How can a small protein grip a greasy patch that is ringed by charges of both signs? That was the problem posed by this LysM domain-containing protein from Flavobacteriales. A binder had to cover exposed nonpolar side chains on a helix while accommodating the arginines and acidic residues around them.

The target sequence: MSLDTLMVEGPLRFDQIAAVTSLTEAEVAVLNPMYRLRILPGPGERFPVQWPVRGVAEFLAQEEAMRQHLPELTPDIKYEPEPVVYRVRSGDVLGSIAQKHGVRVSQLKAWNDLNTSVIRVGQKLIIHADPNKM

The starting design, an 86-residue minibinder: GLSFEELKKKAKKYKEEYEKSPEGMRKWFKKKGLSEIDLEVFMLSISTFFKSYEDYLKSGKSKYKERKFKRVSEFLEKLIREVENA

A model of the two together, with the target as the first chain:
Amino acid sequence: MSLDTLMVEGPLRFDQIAAVTSLTEAEVAVLNPMYRLRILPGPGERFPVQWPVRGVAEFLAQEEAMRQHLPELTPDIKYEPEPVVYRVRSGDVLGSIAQKHGVRVSQLKAWNDLNTSVIRVGQKLIIHADPNKM
Amino acid sequence: GLSFEELKKKAKKYKEEYEKSPEGMRKWFKKKGLSEIDLEVFMLSISTFFKSYEDYLKSGKSKYKERKFKRVSEFLEKLIREVENA
């Protein structure tokens, strides 16, 4: 299955993507686990979304029409989860911290502007927690 | 990468070939190991490209429509490369 990444402007829910494509909400979620609430928050921010090429084509064809009907299709929910500040402990590595908090190492690096996986005891890491798992 | 005029010329060529002979395009895709769904995606992307360009011009070349048109163009260019190199 050929995949591509598209920068998508929020706000947008995964069920709205499924409504205008041949993809299910679950298929979108499996490919994009970093969006734990299945929402691209916003407005005014763009998010990388990975999906099969057919879904990209379908979304690009329907995006404008879908957004013109946003009030009917978008729930009136704005998710800005409060980030968790985690202090690195002796023996921590980014992999174990990511697993413990249900996030990906790449997300931890992006949130904290890390170019490497090297971390130090006492270092503060910003983690965008999943409210459904807190 | 392709200039806009090169991309437009290729998109027009494939659109006209499909309109003239959908079966010819199906055979070409099949020979390249591509499915009928791949052909549907390809033709949808070409249609979206022309519509996005038309919308861009009708808007008076607004920056918002330009951004969408660029994303659509970049996607179509990648797809053309994948089909031609298959």

Every structure and binding outcome here was predicted by computation, and none was measured.

The binder approached with its third and fourth helices. From helix 3, Val41 lay against target Arg54, Leu44 against Ala57, Glu58 and Ala61, and Thr48 against Leu60 and Ala61. From helix 4, Val72 met target Leu60, and Phe75 covered Val53, Val56, Ala57 and Leu60. Around them, binder Lys65, Arg71 and Lys78 paired with target Glu64, Glu63 and Asp4, respectively. Like charges also met: binder Asp55 sat near target Glu64, and binder Arg67 near target Arg46.

A script chose mutations in the binder, and each variant was compared with its parent, the best design up to that point.

## Variant 1

Arg67→Gln + Phe75→Val was predicted to weaken binding, and the start remained the parent. The model could not place this variant reliably. Glutamine removed a positive charge near target Arg46, which seems harmless, but valine is too short to span the patch from target Val53 to Leu60. I suspect the missing ring, although the mutations were not separated.

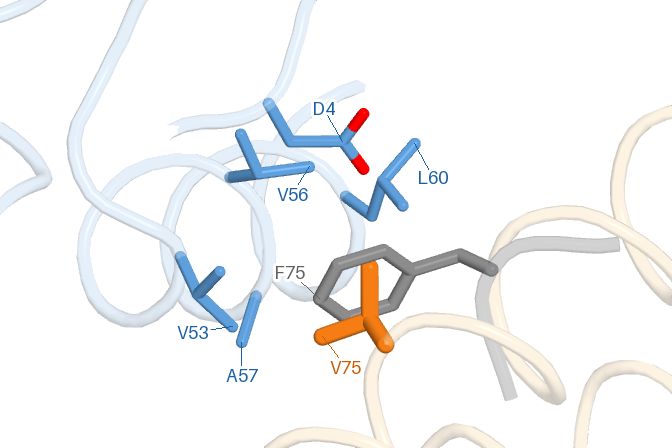
Phe75→Val beside target Val53, Val56, Ala57 and Leu60, with the old side chain in gray, the new one in orange and target residues in blue. Here and below, any dashes link polar atoms that lie close in one sampled model; the text follows the consensus of the predictions, so the two can differ.

## Variant 2

With Asp38→Ser + Arg67→Phe, the modelled interface improved, and this became the parent. Neither residue at binder position 38 made lasting contact. At 67, an arginine that had faced the like charge of target Arg46 gave way to a ring resting against it. Aromatic faces suit arginine's flat guanidinium group, so relieved repulsion and new packing were both plausible contributions.

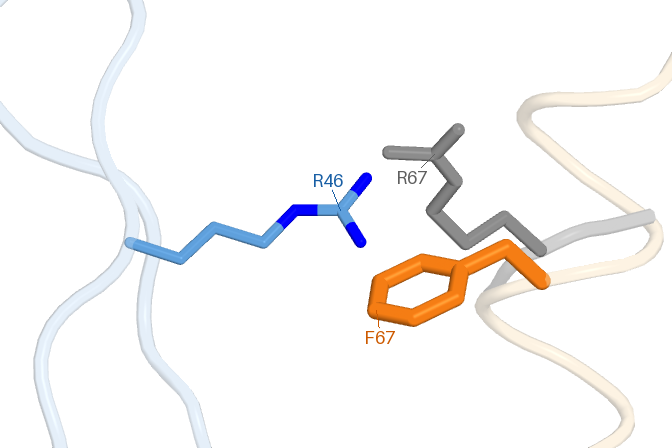
Arg67→Phe next to target Arg46.

## Variant 3

Phe67→Tyr + Phe75→Lys + Leu79→Pro was predicted to destabilize the complex severely and was discarded. No dependable binding arrangement emerged. Tyrosine kept a ring for target Arg46, but lysine brought a charge to the nonpolar patch. Binder Leu79 had only grazed target Val53, yet proline lacks the backbone NH that a helix needs and could have distorted helix 4.

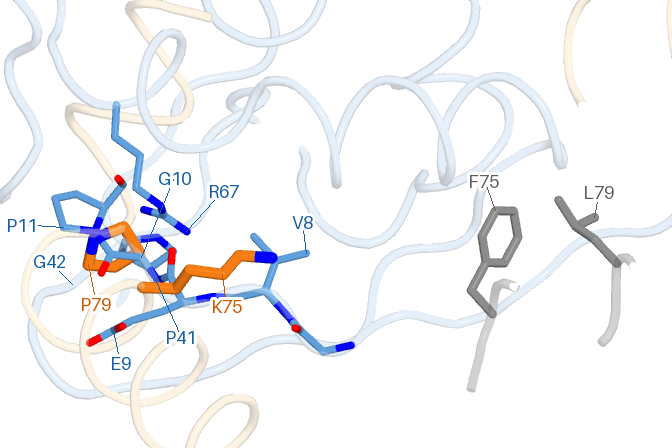
Phe75→Lys + Leu79→Pro, overlaid on the parent's pose, with target residues including Met7, Val8, Glu9 and Arg67.

## Variant 4

Tyr64→Lys + Phe75→Lys was far less likely to bind, by the model, so the parent stayed. The variant's position on the target was uncertain. Binder Tyr64, in a loop, had merely brushed target Glu9, whereas Phe75 had sat amid its valines and Leu60. Burying a lysine there would mean stripping water from a charge, making that mutation the likelier culprit.

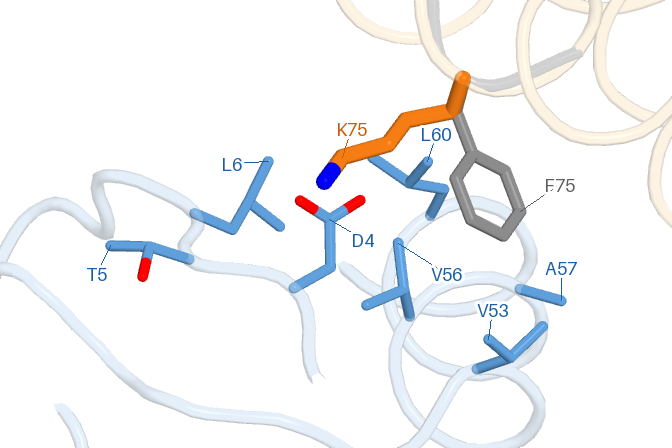
Phe75→Lys, superimposed on the parent's pose, near target Val53, Val56, Ala57 and Leu60.

## Variant 5

Glu36→Asp + Leu44→Pro + Leu79→Ser was computed to be highly unfavorable and was dropped. It yielded no trustworthy complex. Binder Glu36 and Leu79 had been marginal contacts, but Leu44 had covered target Ala57, Glu58 and Ala61. Proline probably both sacrificed that packing and bent helix 3.

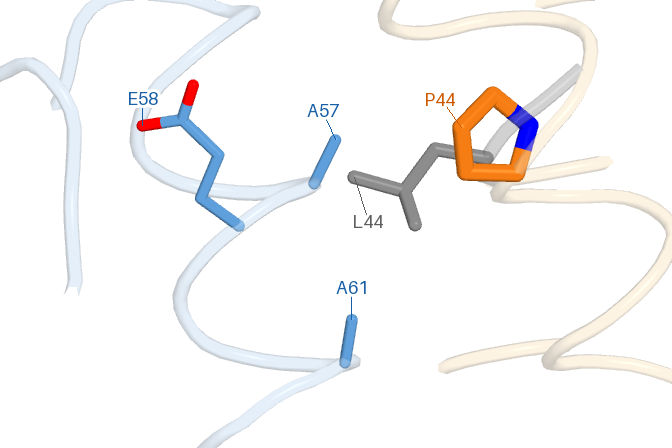
Leu44→Pro, placed on the parent's pose, opposite target Ala57, Glu58 and Ala61.

## Variant 6

Phe67→Asn left predicted binding essentially unchanged, and the parent kept its phenylalanine. Asparagine lost the contact with target Arg46, while binder Lys68 gained a hydrogen bond to the backbone of target Leu60. So the ring was dispensable in this setting. Perhaps the new bond compensated, or perhaps being rid of the positive charge at 67 mattered more than packing.

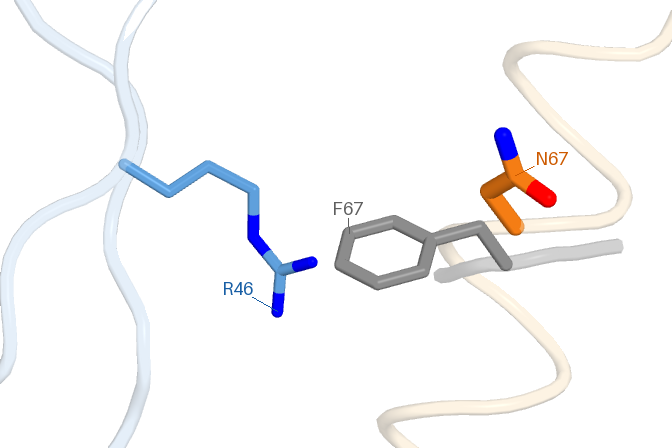
Phe67→Asn beside target Arg46.

## Variant 7

Leu44→Val + Lys68→Phe + Leu79→Met was predicted to weaken binding greatly and was not kept. The model found no convincing placement. Binder Lys68 had formed a salt bridge with target Glu63, albeit near the target's own Arg67, and phenylalanine cannot supply that charge. Valine also has less reach than leucine toward the target's alanines and is less suited to a helix. Either loss could have mattered.

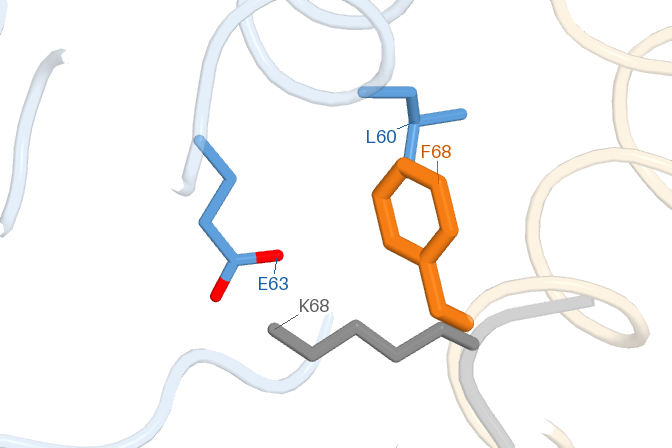
Lys68→Phe, overlaid on the parent's pose, near target Leu60 and Glu63.

## Variant 8

Glu17→Met + Ile37→Glu + Lys68→Arg was predicted to stabilize the complex, and all three were carried forward. Binder position 17 stayed clear of the target. Ile37 had just skimmed target Val53, whereas Glu37 lay along target Arg54, a natural neighbor for an acid. Arg68 traded lysine's salt bridge for a hydrogen bond to the backbone of target Leu60. Either new contact might explain the gain.

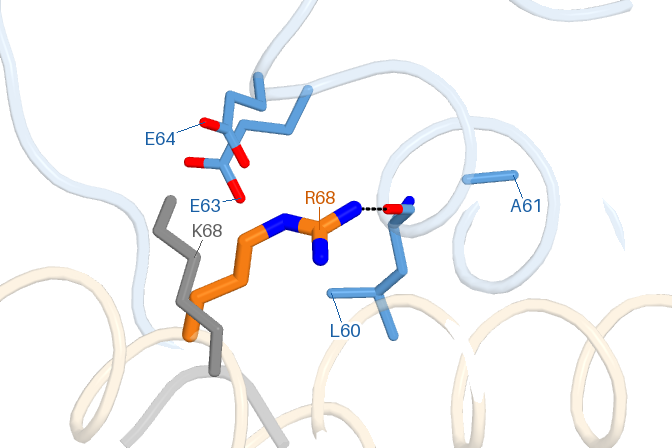
Lys68→Arg among target Leu60, Ala61, Glu63 and Glu64.

## Variant 9

Glu37→Tyr + Val41→Gln + Arg71→Tyr made the modelled interface deteriorate sharply, and the parent stood. No reliable geometry was obtained. Both replaced residues on helix 3 had rested on target Arg54. Binder Arg71 had done more: it lay against target Leu6 and Leu60, hydrogen-bonded to the Met7 backbone and paired with Glu63. Tyrosine could hardly reproduce that combination, though its share of the damage was unknown.

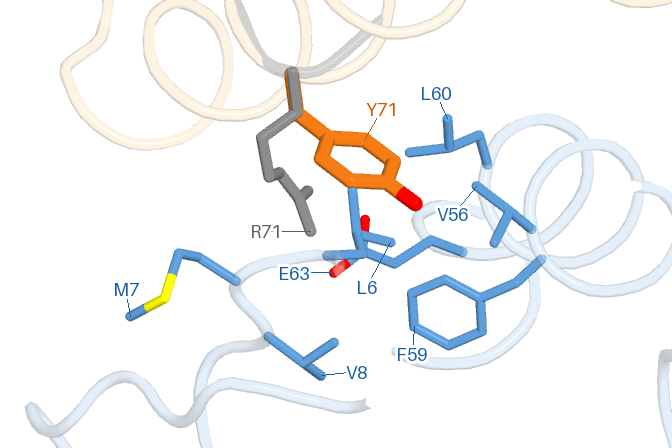
Arg71→Tyr, superimposed on the parent's pose, with target Leu6, Met7, Leu60 and Glu63.

## Variant 10

Phe67→Leu + Arg68→Glu was computed to be strongly unfavorable and was set aside. Binder Phe67 had by now been touching target Met7 as well as Arg46, and leucine held on to neither. Glu68 lost the bond to the target's Leu60 backbone and put a negative charge near target Glu64. Since losing the ring had been tolerated earlier, the charge reversal looked the more damaging.

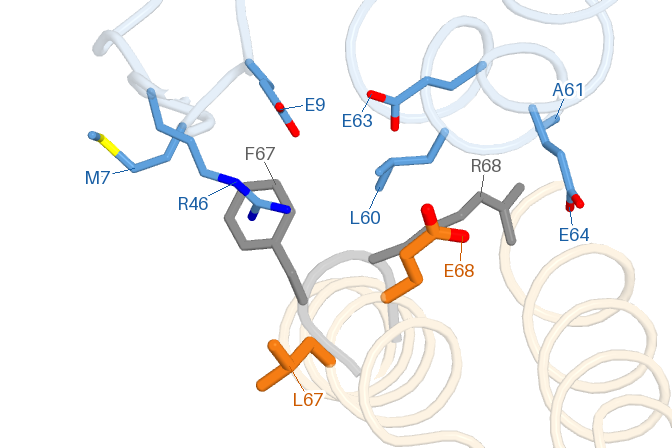
Phe67→Leu + Arg68→Glu near target Met7, Arg46, Leu60, Glu63 and Glu64.

## Variant 11

The model rated Glu37→Arg + Phe67→Ile + Leu79→Ile much less likely to bind, leaving the parent in place. Its docking was unresolved. Arginine at binder position 37 would have faced the like charge of target Arg54. Meanwhile helix 4 lost the ring against target Met7 and Arg46 and acquired two beta-branched residues, which may have added to the cost.

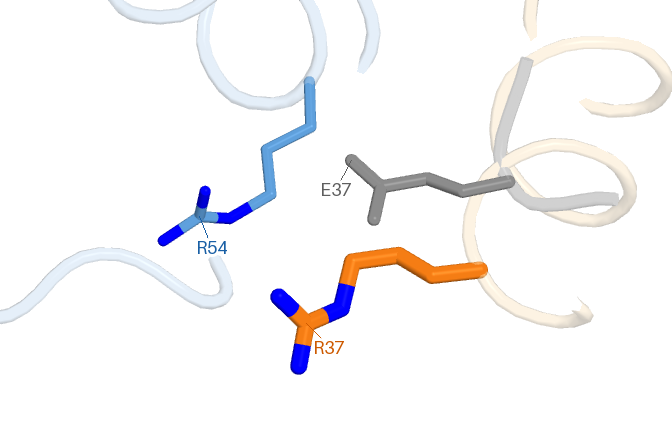
Glu37→Arg beside target Arg54.

## Variant 12

For Lys30→Arg + Phe67→Gln + Arg68→Phe, the prediction was a large weakening of binding, and the parent was retained. The complex could not be modelled with confidence. Binder Lys30 had no regular partner on the target, so suspicion fell on helix 4. It lost its ring against target Arg46 and, at 68, a hydrogen-bond donor and positive charge beside the target's glutamates.

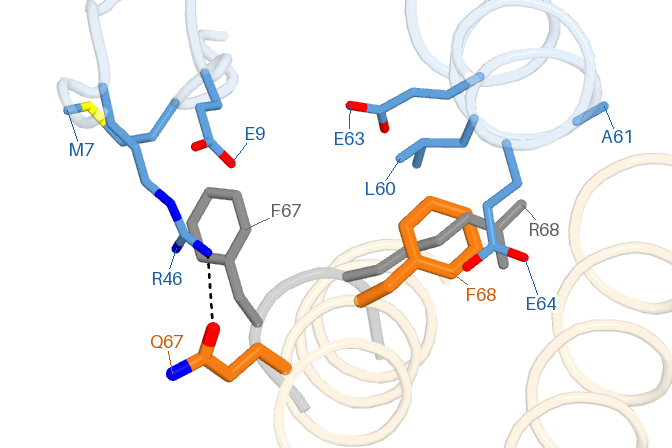
Phe67→Gln + Arg68→Phe with target Met7, Arg46, Leu60, Glu63 and Glu64.

## Variant 13

Glu37→Gln + Glu54→Ser + Phe67→Arg was predicted to destabilize the complex and went no further. Binder Gln37 still lay on target Arg54, though without a complementary charge, and binder position 54 made no persistent contact. The restored Arg67 bridged to target Glu9, and binder Arg68 to Glu63, but Arg67 again crowded the positive charge of target Arg46. New salt bridges evidently did not guarantee a better prediction.

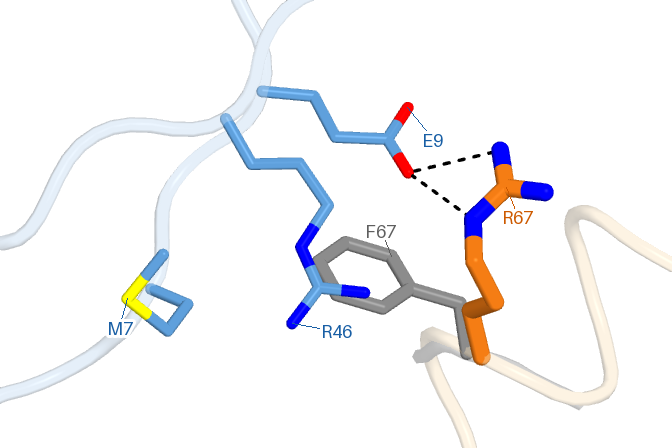
Phe67→Arg near target Met7, Glu9 and Arg46.

## Variant 14

Ser52→Leu + Lys63→Pro + Glu74→Asn was predicted to strengthen binding and became the new parent. Binder Leu52 came into light contact with target Leu60, and Arg68 gained a salt bridge to target Glu63. Binder positions 63 and 74 engaged the target neither before nor after. This proline fell in a loop, which it might have stiffened usefully, but the contacts did not reveal which mutation helped.

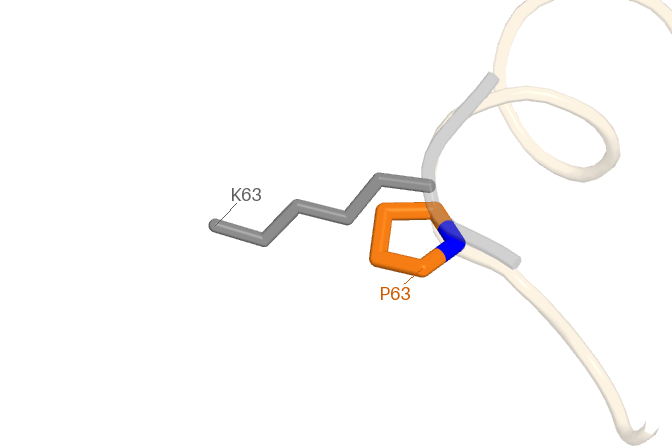
Lys63→Pro, with no target residue near enough to be shown.

## Variant 15

Val72→Ala was computed to be favorable and was carried forward. Binder Val72 had pressed against target Leu60, while alanine scarcely reached it. Yet binder Phe67 now also lay on target Glu9, and Arg68 formed a salt bridge with that residue. Binder Asp55 no longer confronted target Glu64, though Lys65 lost its bridge to it. Here a single mutation deserved the credit. My reading is that the smaller, helix-friendly side chain let helix 4 settle into a better fit.

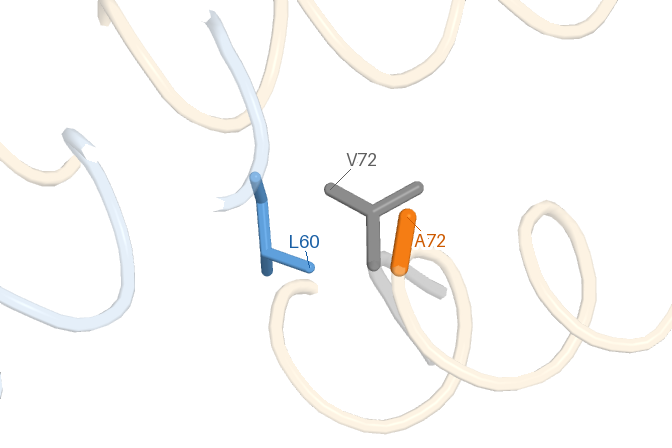
Val72→Ala opposite target Leu60.

## Variant 16

With Leu44→Val + Phe67→Leu + Arg68→Leu, the modelled interface deteriorated badly, so the parent remained. The model settled on no credible arrangement. Binder Arg68 had been pairing with target Glu9, Glu63 and Glu64, despite the nearby target Arg67, and leucine offered those acids no countercharge. The variant also gave up the Phe67 ring and shortened the side chain facing target Ala57 and Ala61, so the loss may have been cumulative.

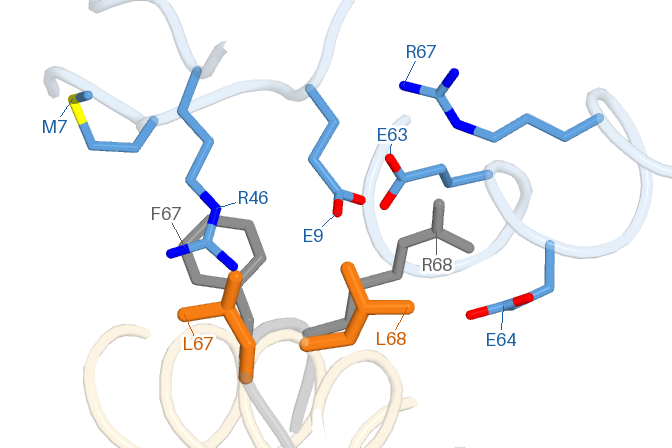
Phe67→Leu + Arg68→Leu, overlaid on the parent's pose, with target Met7, Glu9, Arg46, Glu63, Glu64 and Arg67.

## Variant 17

Leu52→Phe + Tyr56→Met + Lys78→Arg was less likely to bind, by the model, and was not adopted. Binder Arg78 preserved the salt bridge to target Asp4. Leu52 and Tyr56 had both grazed target Glu64; Phe52 grazed Leu60 instead, and Met56 made no lasting contact. Elsewhere, binder Thr48 lost target Ala61, Phe67 lost Glu9, and Asp55 again approached Glu64. Added bulk at 52 may have disturbed the fit.

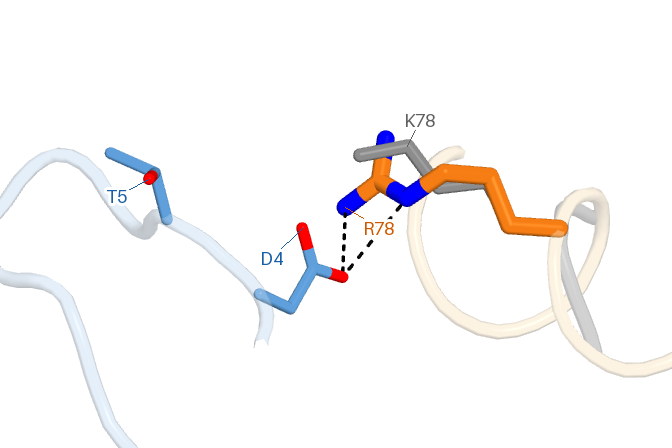
Lys78→Arg beside target Asp4 and Thr5.

## Variant 18

Met17→Lys + Glu37→Met + Ser38→Asp was predicted to weaken binding, and the parent was kept. Binder Glu37 had both lain along target Arg54 and formed a salt bridge with it, whereas methionine made only glancing contact. Positions 17 and 38 still had no stable partner. The binder shifted, and its Lys65 regained target Glu64, but that apparently did not offset the lost pairing.

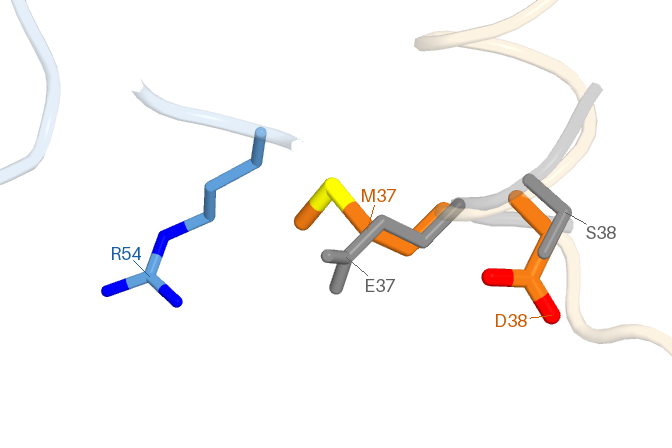
Glu37→Met + Ser38→Asp near target Arg54.

## What the target asked of a binder

The best design was variant 15, with a confidently modelled interface and much stronger predicted binding than the start. It carried Glu17→Met + Ile37→Glu + Asp38→Ser + Ser52→Leu + Lys63→Pro + Arg67→Phe + Lys68→Arg + Val72→Ala + Glu74→Asn.

Its sequence: GLSFEELKKKAKKYKEMYEKSPEGMRKWFKKKGLSEESLEVFMLSISTFFKLYEDYLKSGKSPYKEFRFKRASNFLEKLIREVENA

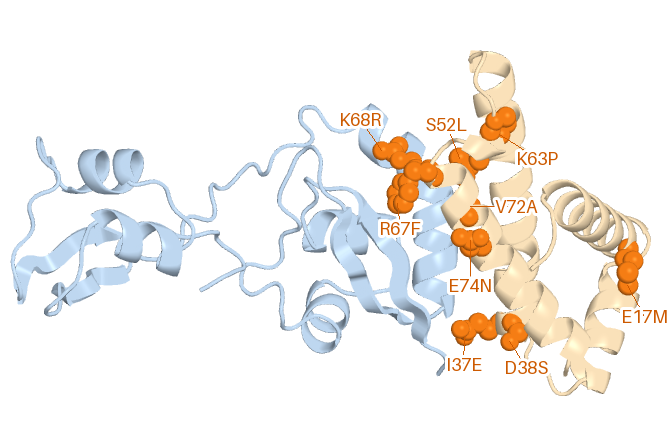
The final complex, with the target in pale blue, the binder in pale orange and side chains that differ from the start as orange spheres.

At the center, the predictions favored nonpolar cover for the target helix. Binder Phe75 spread over Val53, Val56, Ala57 and Leu60, with Leu44 and Thr48 extending the cover to Ala61. At binder position 72, small was better, with alanine preferred to valine.

Around the rim, they favored matching each charge. Binder Glu37, supported by Val41, met target Arg54. Binder Arg68 served target Glu9, Glu63 and Glu64, Arg71 joined the Met7 backbone to Glu63, and Lys78 paired with Asp4. Facing target Arg46, binder position 67 did best uncharged: phenylalanine supplied packing, although asparagine did about as well when tried.

Most mutations came in groups, so the warnings are inferences. The predictions argued against shrinking or charging Phe75, shortening Leu44, placing proline within the contacting helices, removing the positive charge at 68 or 71, and setting a positive charge opposite target Arg46 or Arg54.